# Nanobody design against a Myxococcia Hpt domain-containing protein

Target, an Hpt domain-containing protein from Myxococcia: MSERKPPIRSTQEDVPDLVQAIDRFVIGLAERIDAIQDAELQASLAELGRLAGALAGDADRLGYPGLALVARNAVSASTDGKRDAVQDAVVELTEIAQRVRQGHRGAA

Starting nanobody, numbered sequentially along the chain: QVQLVESGGGLVQPRGSLRLSCAASGFTSSGYAMSWYRQAPGKEREMVSTIGGFLGTTNYSDSVKGRFTISRDNAKNTVYLHMNSLKPEDTAVYYCNARASRLRPWGQGTQVTVSS

Modelled complex:
């Protein structure tokens, strides 16, 4: 039986100007992770890198540094053509994304 | 332990239908892409269909588009492959796979035989 990790909340959640952007980011996160998983399945490493890079930038701006770090690891792995590292990063992205969605205000 | 168990295979006539099931245990499959693959005798394993982890976006190989439908029931931790208009060329062992671990767990497979 696997151990559950705690939800992740944005470090910027109390910044009024970012509240709507954070909400849109979290709501859209499912689509972005699905696209990254699909790119990995298709062995489209360039597309995976592009998607992960955009995700990393948004995650940094919106207060998700752990997600940003894993997304940057996915970019590096895809650039280097290291298939095992890409797979590991996509699994970790999926797990962190689940925790981010669980931590968001509207997640019930 | 992480486990995938395929079922629902069998012998069918051409143009027949089957529904395959892939039951996951030892992990929650929601959030992870799930795939069906098949391997005919003497051939390499090929991807048949995928379903996305969060939105459930589906993709199909050209050989099965319009005939097969992948779906998932997260409450039952199960993925399905609905196969219609079956052809002898669809004869293979069908496997499901998940991205729930680094090793991408595989099941034992289920045999589908379409009589010629």
């Amino acid at each position: 039986m696997s151990e559950r990790k705690p939800p992740i909340r944005s470090t910027q959640e109390d910044v009024p100007d970012l509240v709507q952007a954070i909400d849109r980011f979290v709501i859209g996160l499912a689509e972005r992770i699905d696209a990254i998983q699909d790119a990995e399945l298709q062995a489209s490493l360039a597309e995976l890198g592009r998607l992960a890079g955009a995700l990393a930038g948004d995650a940094d701006r919106l207060g998700y540094p752990g997600l940003a770090l894993v997304a940057r690891n996915a970019v590096s792995a895809s650039t280097d053509g290291k298939r095992d590292a890409v797979q590991d990063a996509v699994v970790e992205l999926t797990e962190i994304a689940q925790r981010v969605r669980q931590g968001h205000r509207g997640a019930a | 332990q992480v486990q995938l168990v395929e079922s629902g295979g069998g012998l069918v006539q051409p143009r027949g239908s089957l529904r395959l099931s892939c039951a996951a245990s030892g992990f929650t499959s929601s959030g992870y892409a799930m795939s069906w693959y098949r391997q005919a005798p003497g051939k390499e394993r090929e991807m048949v269909s995928t379903i996305g982890g969060f939105l459930g976006t589906t993709n199909y190989s050209d050989s099965v588009k319009g005939r097969f439908t992948i779906s998932r029931d997260n409450a039952k931790n199960t993925v399905y492959l609905h196969m219609n208009s079956l052809k002898p060329e669809d004869t293979a062992v069908y496997y499901c796979n998940a991205r729930a671990s680094r090793l991408r767990p595989w099941g034992q497979g289920t045999q589908v035989t379409v009589s010629s």

All structures here are computed, and each mutation's effect is inferred from a model's assessment of the interface, not measured.

## Trial 1: R102->G

R102->G in CDR3 is predicted to be strongly advantageous and becomes the incumbent. The arginine formed a salt bridge with target D88, whereas glycine makes no lasting contact. Binder S101 gains a hydrogen bond to target E95, while binder A33 and R104 lose theirs to target Q37 and Q87, respectively. That exchange hardly explains the gain, but glycine may let the loop settle more comfortably.

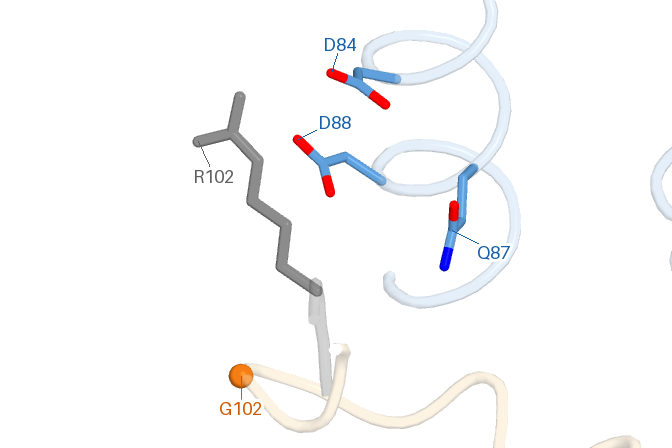
R102->G near target D84, Q87 and D88, with the old side chain gray, the new one orange and target residues blue. Dashes in these pictures mark polar contacts in a single prediction; the text goes by what most predictions agree on, which may be fewer bonds.

## Trial 2: L55->F

With L55->F in CDR2, the design scores far below the incumbent. Like leucine, phenylalanine rests against target A30 and E31 and keeps a backbone hydrogen bond to D34. Binder T57 and R104 even gain hydrogen bonds to target D34 and Q87, respectively, so the contacts leave the drop unexplained.

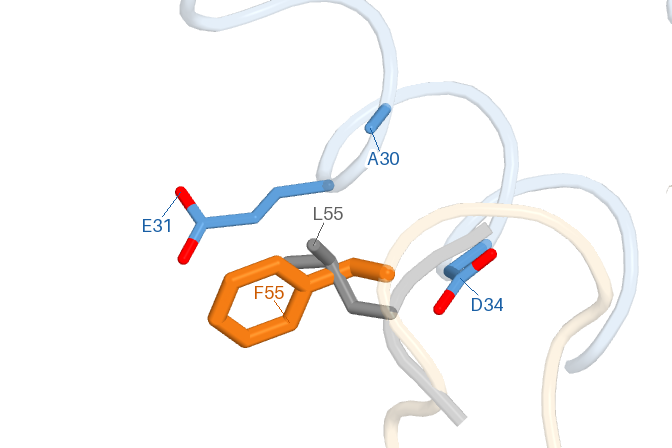
L55->F with target A30, E31 and D34.

## Trial 3: G31->N

G31->N in CDR1 makes a much poorer predicted binder. Glycine's backbone was hydrogen-bonded to target Q37, but the variant cannot be docked reliably. The loop may depend on glycine's small size or conformational freedom.

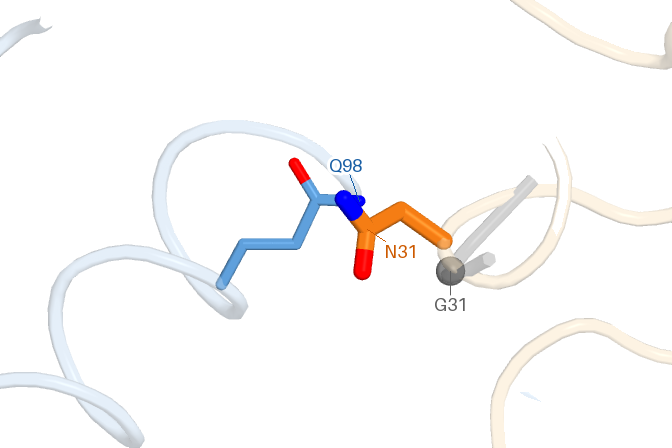
G31->N near target Q98, with the variant superimposed on the earlier pose.

## Trial 4: L55->Q

The CDR2 mutation L55->Q is predicted to be very damaging. Glutamine preserves leucine's contacts with target A30, E31 and D34, so again they offer no explanation. Since both aromatic and polar replacements fall short, I suspect that leucine's branched aliphatic shape suits this patch.

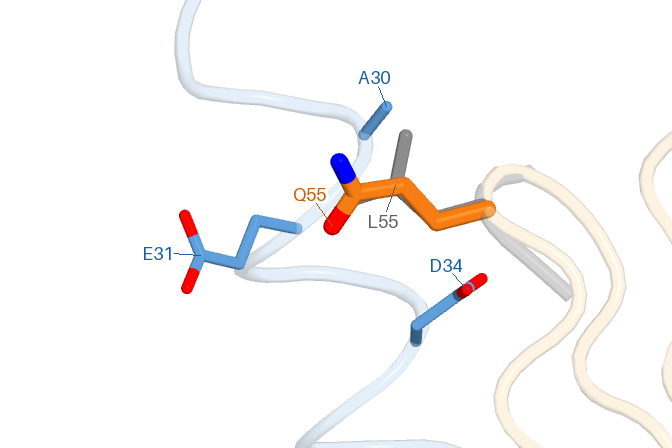
L55->Q beside target A30, E31 and D34.

## Trial 5: G53->A

G53->A, also in CDR2, scores well below the incumbent. The glycine backbone makes hydrogen bonds to target D34 and Q37, and adding just a methyl group leaves the model unsure of the binding mode. So close to the target helix, there may be no room for a side chain.

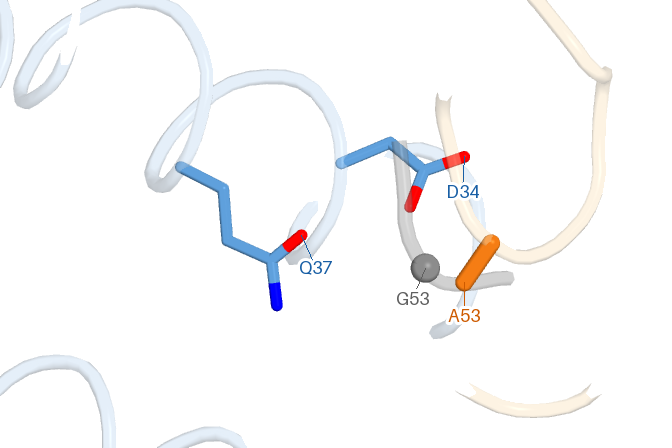
G53->A with target D34 and Q37.

## Trial 6: G53->S

A much poorer predicted binder results from G53->S. Serine's hydroxyl could in principle engage target D34 or Q37, as the glycine backbone does, but no dependable complex emerges. Polarity apparently cannot make up for the added bulk or lost flexibility.

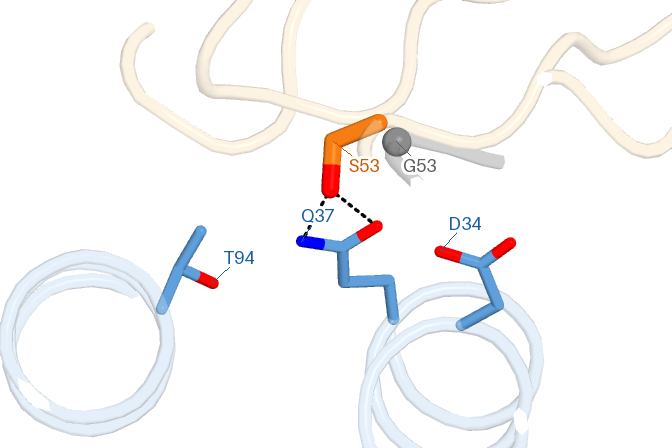
G53->S near target D34, Q37 and T94.

## Trial 7: S30->T

S30->T in CDR1 is predicted to be tolerated, scoring about level with the incumbent, which stays. Both residues hydrogen-bond to target Q98 through the backbone, which probably explains why the extra methyl matters so little.

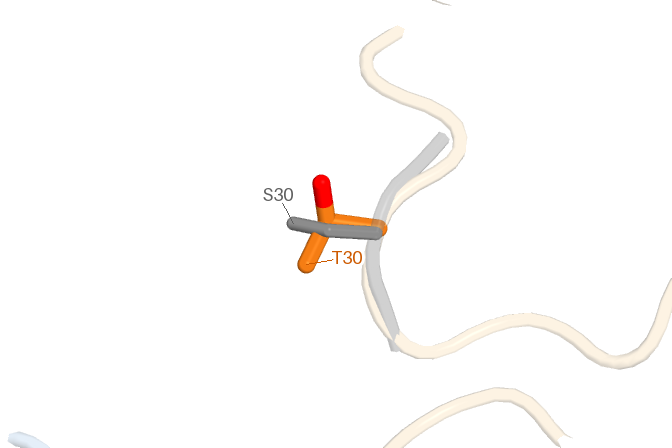
S30->T, with no target residue close enough to be drawn.

## Trial 8: R99->E

Reversing a CDR3 charge with R99->E is predicted to be severely damaging. Arginine forms a salt bridge with target E40 and lies along L41 and Q87, while the variant has no trustworthy placement. Glutamate would be too short to reproduce that fit and would probably be repelled by E40.

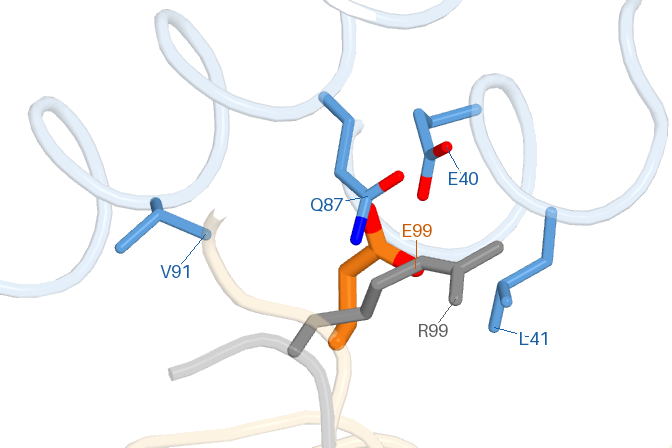
R99->E superimposed on the earlier pose, with target E40, L41, Q87 and V91.

## Trial 9: N59->L

The N59->L variant, altered in CDR2, falls far below the incumbent. Asparagine hydrogen-bonds to target D38, and with leucine the docking becomes uncertain. Leucine is similar in size but has no side-chain donor, so it may leave that carboxylate without a partner.

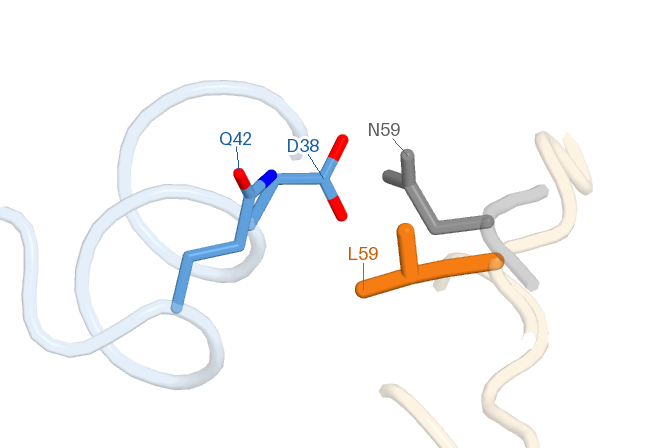
N59->L with target D38 and Q42.

## Trial 10: G56->Y

For G56->Y in CDR2, the predicted effect is heavily damaging. Glycine offers a backbone hydrogen bond to target D34, and the tyrosine variant yields no convincing complex. A large ring may crowd or reshape the turn that presents this backbone.

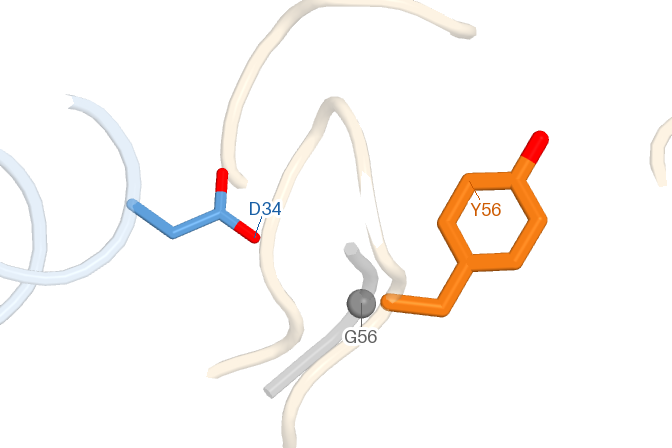
G56->Y beside target D34.

## Trial 11: G31->F

G31->F in CDR1 gives a far poorer predicted binder. Phenylalanine keeps the backbone hydrogen bond to target Q37 and adds contact with T94, E95 and Q98. However, binder S30 loses its bond to target Q98, and binder Y32 loses its hold on target T94. The ring seems to gain surface at its neighbors' expense. Together with the asparagine result, this suggests that a side chain here disturbs CDR1.

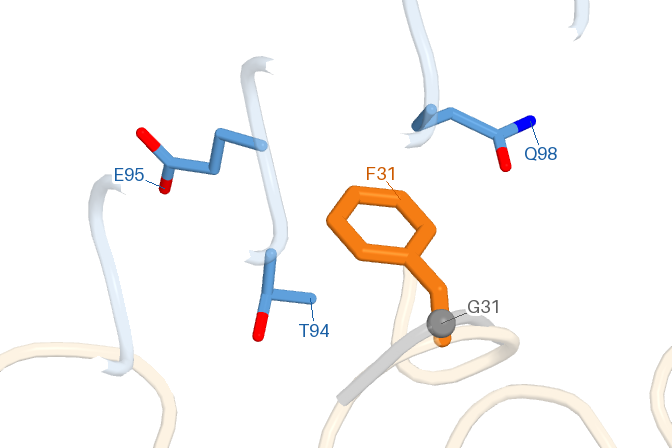
G31->F with target T94, E95 and Q98.

## Trial 12: Y32->R

Y32->R, the next position in CDR1, scores far below the incumbent. Tyrosine lies against target T94 and E95 and hydrogen-bonds to E95. Arginine might seem a natural partner for that glutamate, yet the model cannot place the variant with confidence. The flat, rigid ring probably matters more than a complementary charge.

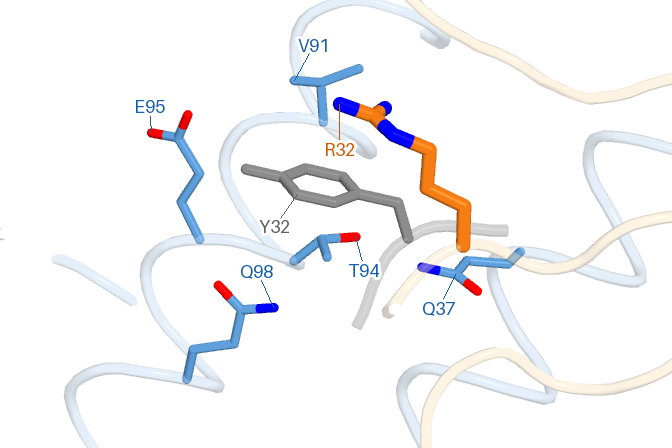
Y32->R among target Q37, V91, T94, E95 and Q98.

## Trial 13: G53->I

In CDR2, G53->I is predicted to be highly damaging. As with alanine and serine, a pose with glycine's backbone bonded to target D34 and Q37 gives way to an uncertain one. Small, polar and bulky replacements all fare badly, pointing to a need for glycine itself.

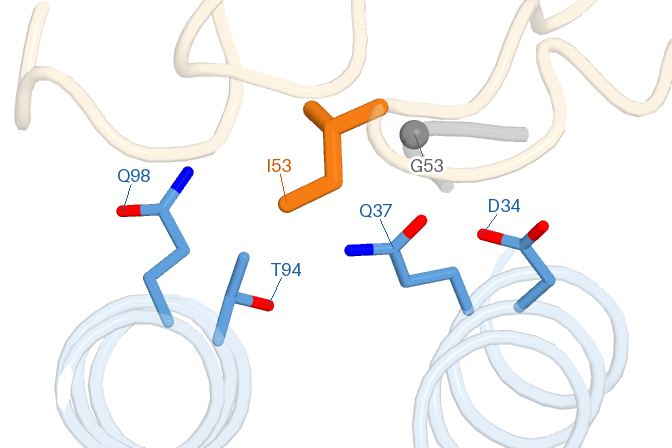
G53->I near target D34, Q37, T94 and Q98.

## Trial 14: G52->T

G52->T in CDR2 gives a much better predicted binder and joins R102->G in the incumbent. Glycine only grazed target D34 and Q37, whereas threonine hydrogen-bonds to D34 and fits against D34 and D38. The loop adjusts around it: binder F54 and L55 now lean on target D34, binder G53 and G56 give up their backbone bonds to it, and binder L55 leaves target A30. Threonine plausibly fills unused space while supplying a hydroxyl for the carboxylate.

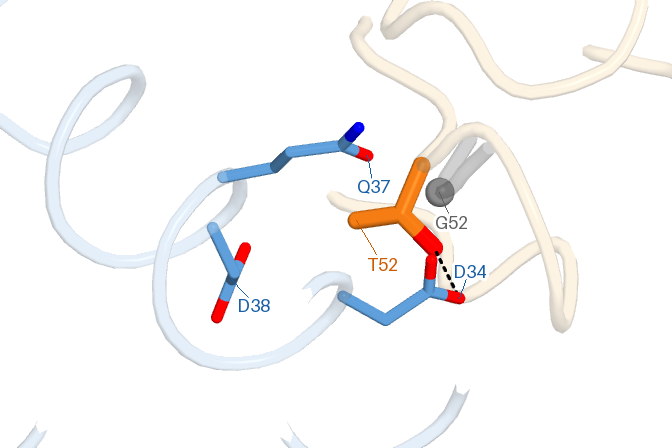
G52->T with target D34, Q37 and D38.

## Trial 15: A33->T

A33->T in CDR1 scores well below the new incumbent. Alanine nestles against target Q37 and L41. Threonine keeps the L41 contact and hydrogen-bonds to Q37 through both backbone and side chain. Meanwhile, binder T52 and N59 lose their contacts with target D38, and binder G53 loses its bond to target Q37. The larger residue may secure its own bonds by pushing CDR2 out of position.

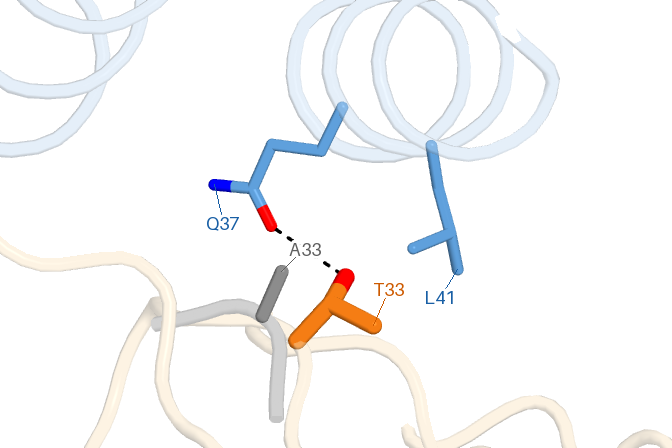
A33->T beside target Q37 and L41.

## Trial 16: L103->G

The CDR3 mutation L103->G is predicted to be advantageous and is kept. Neither residue touches the target consistently, so the effect looks indirect. Binder R104 gains a salt bridge with target D84 and a hydrogen bond to Q87, and binder R99 gains contact with target L41, although binder F54 no longer leans on target D34. Added flexibility may help CDR3 position its arginines.

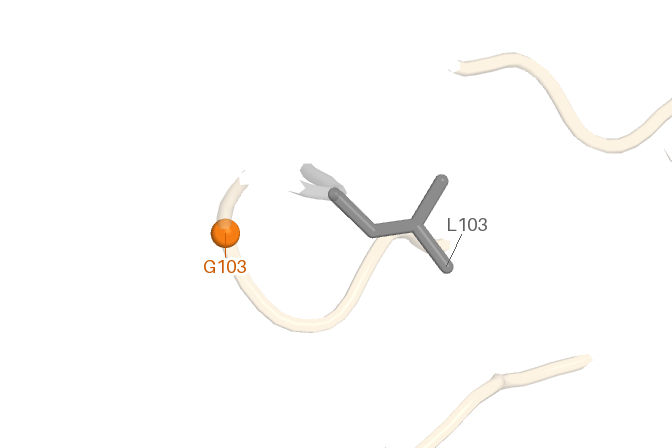
L103->G, with the earlier binder superimposed on the variant's pose and no target residue close enough to be drawn.

## What this target wants from a binder

The best design combines G52->T/R102->G/L103->G. It scores far above the start and has a confidently predicted interface.

Final sequence: QVQLVESGGGLVQPRGSLRLSCAASGFTSSGYAMSWYRQAPGKEREMVSTITGFLGTTNYSDSVKGRFTISRDNAKNTVYLHMNSLKPEDTAVYYCNARASGGRPWGQGTQVTVSS

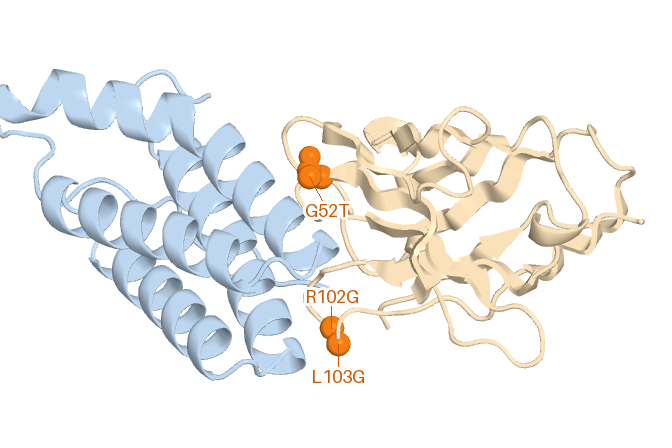
The whole final complex, with the target pale blue, the binder pale orange and side chains that differ from the start as orange spheres.

The predictions favor a close fit to a helical, largely acidic surface. In CDR2, binder T52 and N59 supply short polar side chains for target D34 and D38, with glycine preferred at 53 and 56 and leucine at 55. Binder F54 spans target A30, I33, T94, Q98 and R101, and binder T50 meets target L41, though neither was varied.

In CDR1, they favor binder G31 and a small A33 near target Q37, with the Y32 ring against target T94 and E95. Binder position 30 accepts serine or threonine.

In CDR3, the favored arrangement pairs binder R99 with target E40, binder R104 with target D84 and D88, and binder S101 with target E95. Glycines at binder positions 102 and 103 appear to help without contacting the target.

The predictions argue against side chains at binder 31 or 53, extra bulk at 33 or 56, an acid at 99 and a nonpolar residue at 59. Nor does an acidic target welcome arginine everywhere, as binder positions 32 and 102 suggest. A new contact is best judged alongside what its neighbors lose.